User: What does the starting design look like, and how does it sit on its target, a GIY-YIG nuclease family protein from Alcaligenaceae?

Target: MNYYPHQATDFTPGVKVSRLPVVYVLSTADMAFIKIGRTVSIKQRLINIQSGCPFDLSLWLTIRTPKPAEVERAAQCLLAHCCTRGEWFEPEGKDLDLISAFFQATNLNVREAARALL

Starting binder: MEELLEAIKEFDLEKAKEIAEEFIENGGKSAEEVKQVMSDLMDEVDDDMSDEEEIFFLMVFAILKQGLKELSSQ

Folding the sequences together gives this model.
Amino acid sequence: MNYYPHQATDFTPGVKVSRLPVVYVLSTADMAFIKIGRTVSIKQRLINIQSGCPFDLSLWLTIRTPKPAEVERAAQCLLAHCCTRGEWFEPEGKDLDLISAFFQATNLNVREAARALL
Amino acid sequence: MEELLEAIKEFDLEKAKEIAEEFIENGGKSAEEVKQVMSDLMDEVDDDMSDEEEIFFLMVFAILKQGLKELSSQ
């Protein structure tokens, strides 16, 4: 399986790694297709998805969140116009910029995100 | 703006997306007008807002920023 490392979760020695659910974006190498989903176990989910896909997939974007359904819904809504089937999308460059900006914003509080977007 | 805020607060994401996109695509908007709407939306953000509302505000901000970027790079 091919994937790019997502941003590391915050790690402090002696503290357990967060178990928050993950909202993810998988992409084909050419970025022609992406899948937006959520999982509590990203490694196992990637293995399962890759086994049913004839193209190598990479893990492009992740966010750990206590509200994974809401984040996933918003991300899929942003790209609904380029949905092909289910949770797969055929984005163009503008769409890729949009989803990337949304994932970056969800790593910040709303006021920090608003300043970064302005 | 009021219609946009109502859609966010009612968790009607599809309507919120539609309103934000129509604002950008229709009506000959300037970069300054888009910045003003983003500033007005930021004034509606408060500390007791739910996580769900926060996520939906962020979706709308991302749409508006993309529109602002397109207007600025014409």
């Amino acid at each position: 399986m091919n994937y790019y490392p997502h941003q590391a979760t915050d790690f402090t020695p002696g503290v357990k790694v967060s178990r928050l659910p993950v909202v993810y974006v998988l992409s084909t190498a050419d970025m022609a297709f992406i899948k937006i989903g959520r999982t509590v176990s990203i490694k196992q989910r990637l293995i399962n998805i890759q086994s049913g896909c004839p193209f190598d997939l990479s893990l492009w974007l992740t966010i750990r969140t206590p509200k994974p359904a809401e984040v996933e819904r918003a991300a899929q809504c942003l790209l609904a116009h380029c949905c092909t089937r289910g949770e797969w999308f055929e984005p163009e460059g503008k769409d890729l910029d949009l989803i990337s900006a949304f994932f970056q914003a969800t790593n910040l509080n709303v006021r920090e995100a608003a300043r970064a977007l302005l | 703006m009021e219609e946009l805020l109502e859609a966010i607060k009612e968790f009607d994401l599809e309507k919120a997306k539609e309103i934000a996109e129509e604002f950008i695509e229709n009506g000959g908007k300037s970069a300054e007008e888009v910045k003003q709407v983003m500033s007005d939306l930021m004034d509606e953000v408060d500390d007791d807002m739910s996580d769900e509302e926060e996520i939906f505000f962020l979706m709308v901000f991302a749409i508006l920023k993309q529109g602002l970027k397109e207007l600025s790079s014409q």

Expert: This 74-residue minibinder lays its fourth helix against a largely hydrophobic target surface that includes Ala74, Leu78, Phe102 and Val110. Its second helix meets target Arg73 and Cys77, while its third helix and the following loop cover Arg111 to Leu118. All structures and binding effects here are computed predictions, not experimental findings.

User: Taking the best design so far as the incumbent, how does mutating binder leucine 13 to proline affect recognition?

Expert: Predicted recognition looks essentially the same. Leu13, in the second helix, touches target Arg73 and Ala74; proline touches Arg73 and Cys77. Binder Asp47 also loses its salt bridge to target Arg111. The incumbent stays.

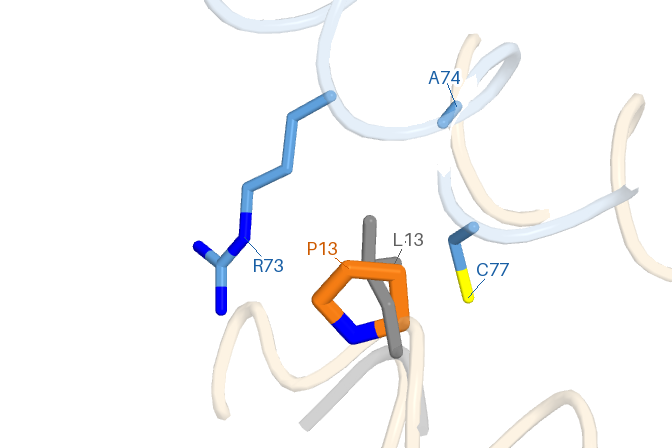
Leucine 13 to proline beside Arg73, Ala74 and Cys77, with the old side chain gray, the new orange and target residues blue. These views use one predicted model apiece and draw its polar contacts as dashes; the text counts only contacts that most of the models share.

User: If the incumbent acquires leucine 58 to alanine, which way does binding move?

Expert: Probably nowhere; the prediction stays flat. This fourth-helix position keeps target Phe102 and Ala105 but gives up Thr106 and Val110, suggesting that leucine's extra reach is dispensable. The mutation is not kept.

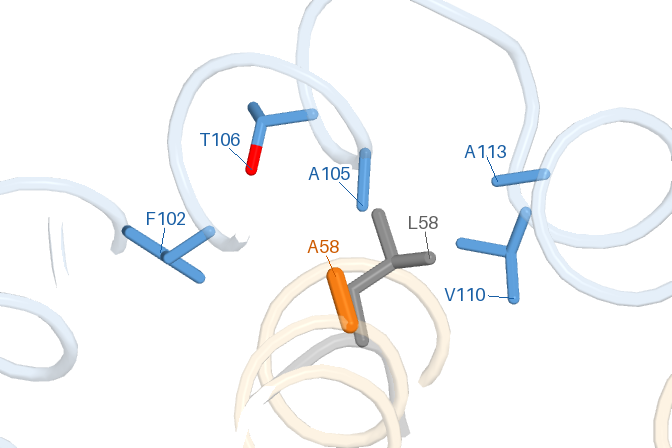
Leucine 58 to alanine beside target Phe102, Ala105, Thr106 and Val110.

User: True or false: with glutamate 52 to asparagine, isoleucine 63 to leucine and glutamine 66 to lysine, the design binds less well.

Expert: True, it is predicted to bind far less well. In the incumbent's fourth helix, Glu52 lies near target Glu70, Ile63 touches Leu78, and Gln66 grazes Lys94, Asp97 and Leu98. The new design cannot be placed reliably, so contacts cannot explain its loss.

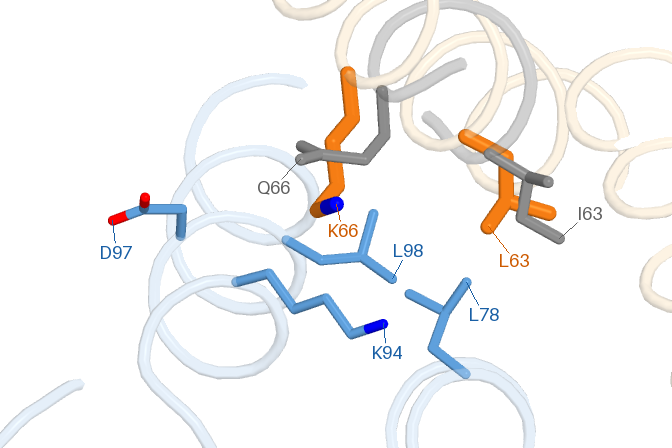
Glutamine 66 to lysine and isoleucine 63 to leucine near target Leu78, Lys94, Asp97 and Leu98.

User: Can you help me understand the effect of lysine 17 to tyrosine, lysine 65 to methionine and glutamate 70 to arginine?

Expert: Predicted recognition suffers badly. Binder Lys17 normally hydrogen-bonds to target His81 and the backbone of Cys77 and Leu78. Binder Lys65 touches target Leu117, and binder Glu70 pairs with target Lys94, which arginine might repel. With no dependable model of this complex, the cause remains uncertain.

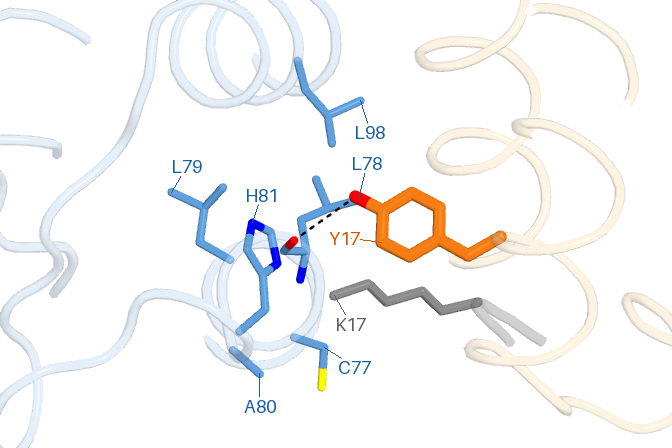
Lysine 17 to tyrosine near target Cys77, Leu78 and His81.

User: Suppose the incumbent acquires methionine 38 to valine and leucine 58 to alanine. Where does binding go?

Expert: Sharply upward, by prediction, making this the new incumbent. Val38, in the third helix, keeps methionine's contacts with target Leu117 and Leu118 and adds Ala114. Ala58 again retains Phe102 and Ala105. Since alanine alone changes little, valine probably matters, by itself or in partnership, perhaps by letting its helix settle closer.

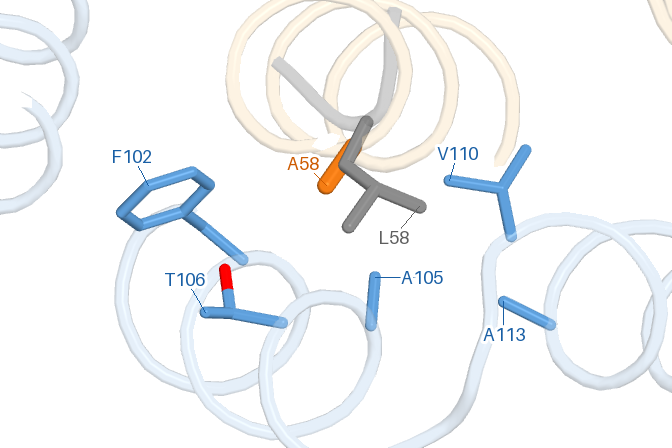
Leucine 58 to alanine beside target Phe102, Ala105, Thr106 and Val110.

User: True or false: methionine 59 to phenylalanine weakens binding.

Expert: False; it is predicted to bind about as well. Both side chains reach from the fourth helix to target Ala74, Cys77, Leu78 and Phe102, so this greasy patch seems to accept either a flexible chain or a ring. The incumbent stays.

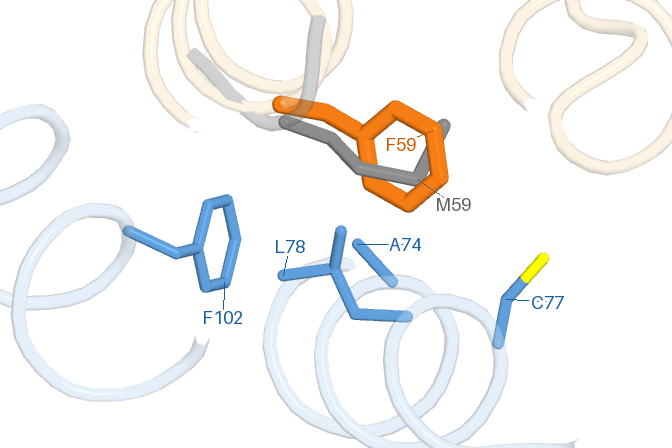
Methionine 59 to phenylalanine among target Ala74, Cys77, Leu78 and Phe102.

User: What does alanine 58 to glutamine do for recognition?

Expert: Recognition suffers in the prediction. Glutamine hydrogen-bonds to the backbone of target Ala105 and Leu108 and reaches Thr106 and Val110, but loses Phe102. The new bonds may not repay the cost of burying a polar group. Alanine stays.

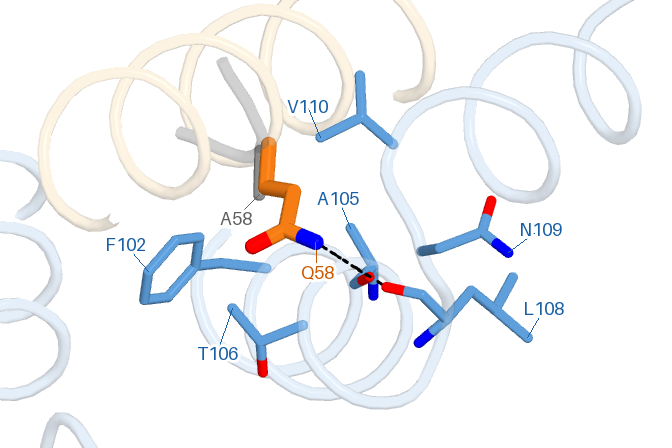
Alanine 58 to glutamine near target Phe102, Ala105 and Leu108.

User: Which way does binding move with leucine 13 to proline, valine 45 to isoleucine and glutamine 66 to isoleucine?

Expert: It is expected to stay flat. In the loop, Ile45 adds target Val110 to valine's hold on Arg111. Ile66 extends from target Lys94 to Asp97 and Leu98. Pro13, however, keeps Arg73 while dropping Ala74 and Cys77. Gains and losses may cancel, and none of these mutations is kept.

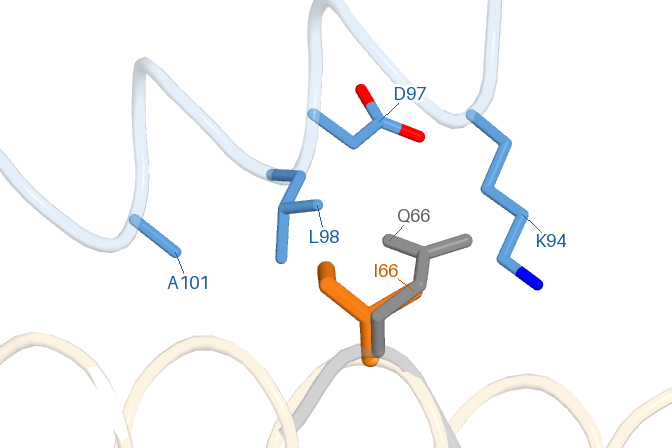
Glutamine 66 to isoleucine beside target Lys94, Asp97 and Leu98.

User: True or false: lysine 17 to arginine, lysine 35 to glycine and glutamine 66 to methionine leave binding below the incumbent's.

Expert: True, far below in the prediction. Arg17 keeps the hydrogen bond to target Cys77 but loses those to Leu78 and His81. Gly35 almost lets go of target Leu118 and may loosen the third helix. Met66 trades target Lys94 for Asp97 and Leu98. Blame cannot be assigned to any one mutation.

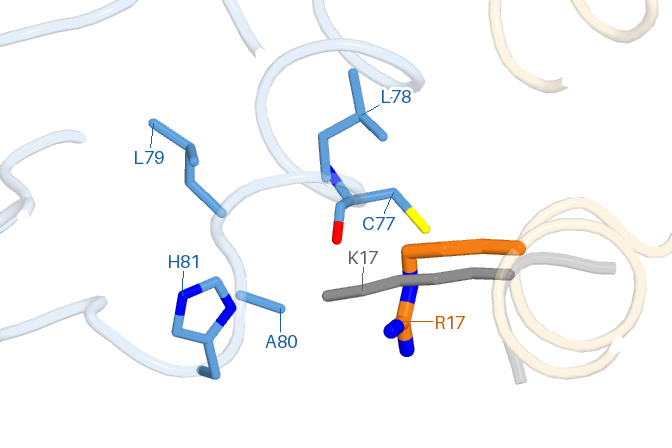
Lysine 17 to arginine near target Cys77, Leu78 and His81.

User: How is recognition affected by valine 45 to isoleucine, methionine 59 to phenylalanine and glutamine 66 to isoleucine?

Expert: Predicted recognition improves, and this design becomes the incumbent. Ile45 gains target Val110, Phe59 covers the same patch as methionine, and Ile66 adds Asp97 and Leu98. Broader hydrophobic coverage plausibly helps, though each mutation has also appeared in a design with no gain, so the combination may matter.

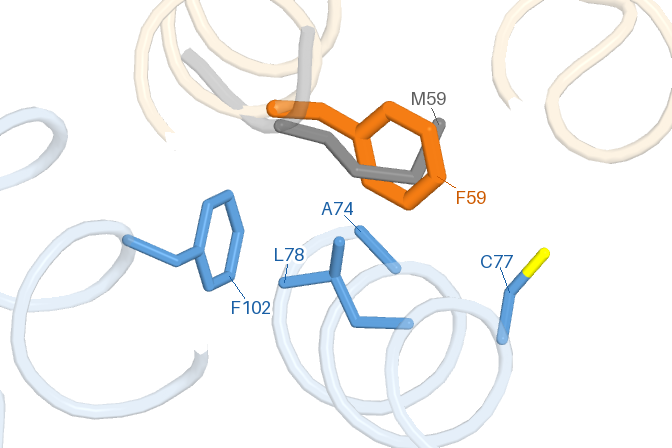
Methionine 59 to phenylalanine among target Ala74, Cys77, Leu78 and Phe102.

User: If this incumbent acquires alanine 58 to methionine, which way does binding move?

Expert: Downward, the prediction says. Methionine keeps target Ala105 and reaches Thr106, Asn109 and Val110 but, like glutamine, loses Phe102. Polarity therefore seems not to be the whole problem; long side chains may fit poorly here once Val38 is present. Alanine stays.

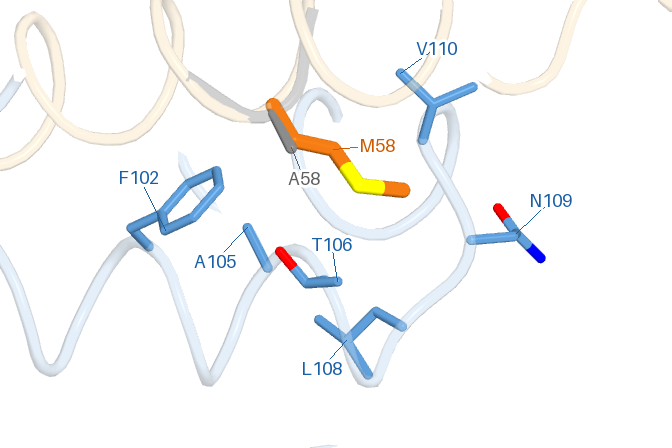
Alanine 58 to methionine near target Phe102, Ala105, Asn109 and Val110.

User: True or false: serine 39 to proline, alanine 58 to leucine and alanine 62 to phenylalanine reduce binding.

Expert: True, the predicted drop is large. Pro39 touches target Leu118 more than serine does but may distort the third helix. Leu58 leaves target Phe102 and Ala105 for Leu108 and Val110, while Phe62 adds Leu78 and Leu98 to Ala101 and Phe102. The bulk may pry the helices apart, though no mutation is isolated.

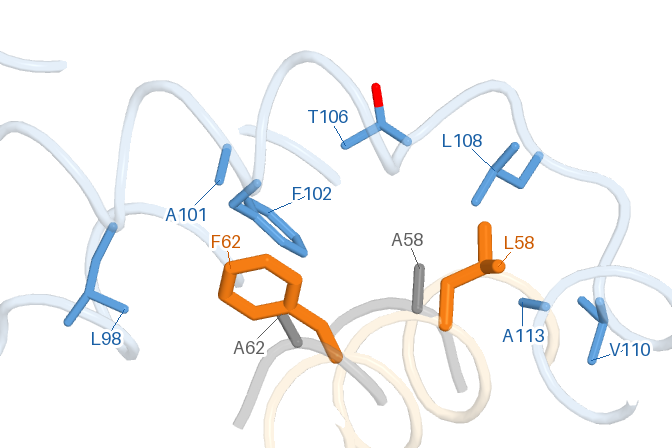
Alanine 58 to leucine and alanine 62 to phenylalanine near target Leu98, Phe102, Leu108 and Val110.

User: What is the effect on recognition of returning isoleucine 45 to valine?

Expert: Predicted recognition suffers, so isoleucine stays. Valine still touches target Val110 and Arg111, but the backbone hydrogen bond to Arg111 disappears. Isoleucine's extra carbon may seat the loop where that bond can form, although valine manages it in earlier designs.

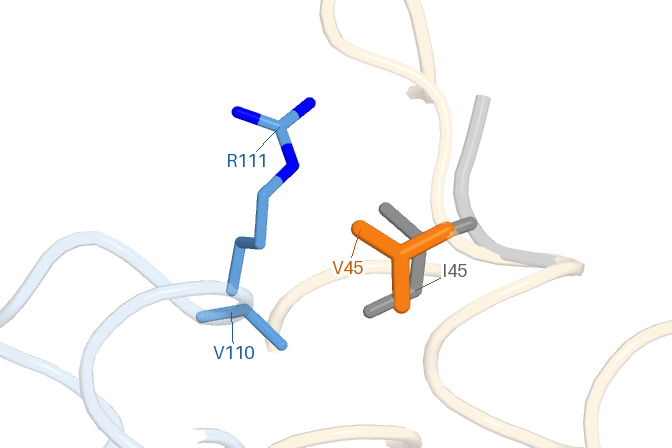
Isoleucine 45 to valine beside target Val110 and Arg111.

User: And where does binding go with methionine 42 to glutamate?

Expert: Probably nowhere, according to the prediction. This third-helix position keeps target Ala114 and Arg115, adds Arg111 and forms a salt bridge with Arg115. That pairing may only offset the cost of taking a charge out of water. The incumbent keeps methionine.

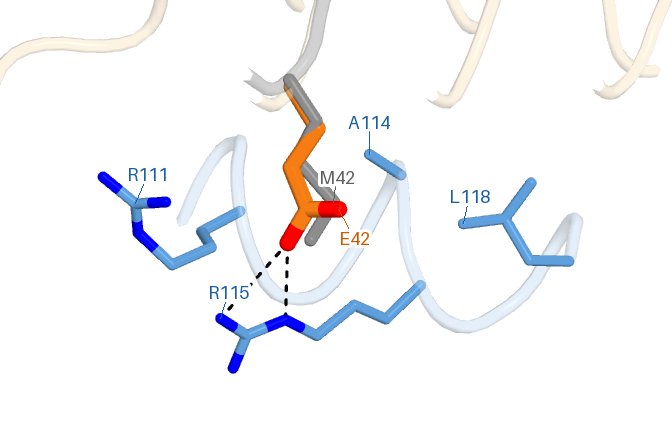
Methionine 42 to glutamate near target Arg111, Ala114 and Arg115.

User: True or false: with leucine 13 to proline, the present incumbent no longer binds as well.

Expert: False; it is predicted to bind better and becomes the incumbent. Proline keeps target Arg73 and Cys77 while releasing Ala74. Binder Phe11 regains a backbone hydrogen bond to target Arg73, and binder Glu52 a salt bridge to target Lys67. Proline may brace the start of its helix, but its earlier neutral showings suggest that the benefit depends on context.

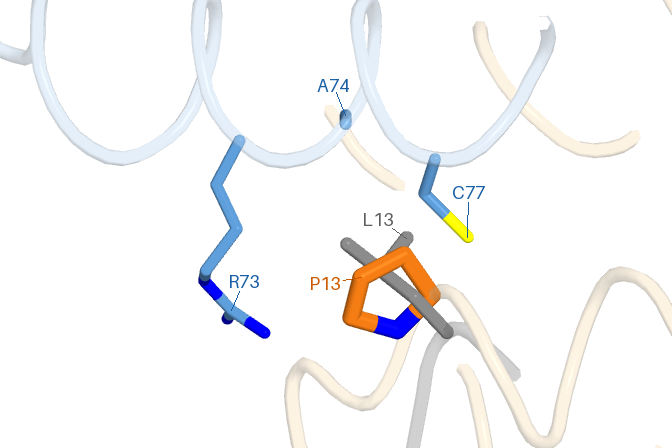
Leucine 13 to proline beside target Arg73, Ala74 and Cys77.

User: How does recognition respond to valine 38 to methionine, glutamate 52 to glutamine and phenylalanine 59 to valine?

Expert: It suffers greatly in the prediction, and the incumbent stays. Met38 keeps target Leu117 but loses Ala114 and Leu118. Gln52 forfeits the salt bridge to target Lys67, and Val59 falls short of Leu78. The binder's loop also loses contacts with target Val110 and Arg111. Any of the mutations could contribute.

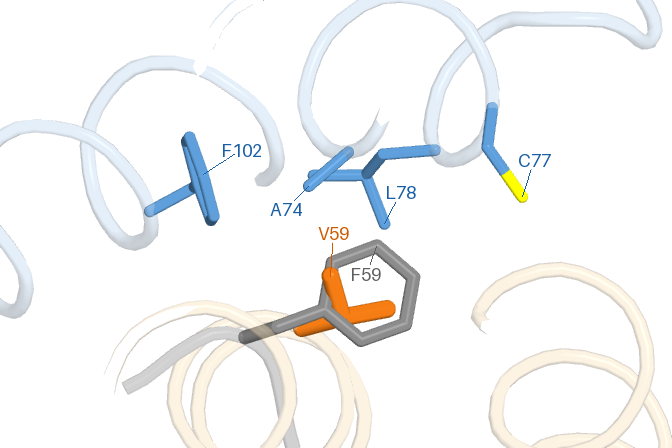
Phenylalanine 59 to valine among target Ala74, Cys77, Leu78 and Phe102.

User: Which design is best overall, and what does this target want?

Expert: The best carries Pro13, Val38, Ile45, Ala58, Phe59 and Ile66. Its interface is modelled with confidence, and it is predicted to bind far better than the start.

Final binder: MEELLEAIKEFDPEKAKEIAEEFIENGGKSAEEVKQVVSDLMDEIDDDMSDEEEIFFAFVFAILKIGLKELSSQ

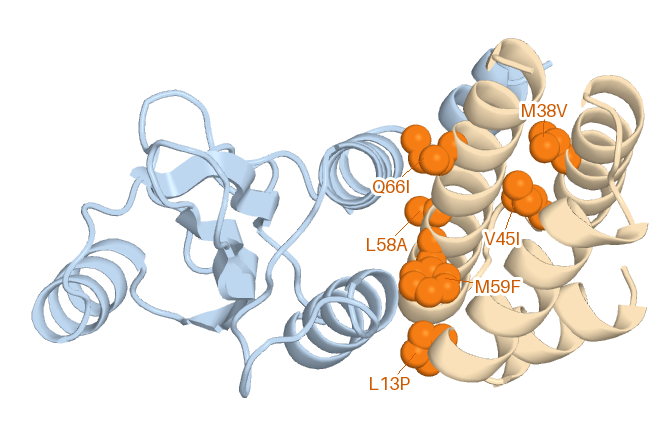
The final complex, with the target pale blue, the binder pale orange and side chains that differ from the start as orange spheres.

The predictions favor hydrophobic side chains sized to their sites: phenylalanine or methionine at binder position 59 against target Ala74, Leu78 and Phe102, compact Val38 against Ala114, Leu117 and Leu118, Ile45 against Val110 and Arg111, and Ile66 beside Leu98. Alanine suits positions 58 and 62, facing Phe102, and proline suits position 13 once the other changes are present.

Around that core, the favored design keeps Lys17 hydrogen-bonded to target Cys77, Leu78 and His81, and pairs binder Asp47, Glu52, Lys69 and Glu70 with target Arg111, Lys67, Asp97 and Lys94, respectively. The predictions argue against long side chains at 58. Less certainly, since these occur only in combinations, they disfavor bulk at 62, replacing Lys17 or Glu52, and glycine or proline within the third helix.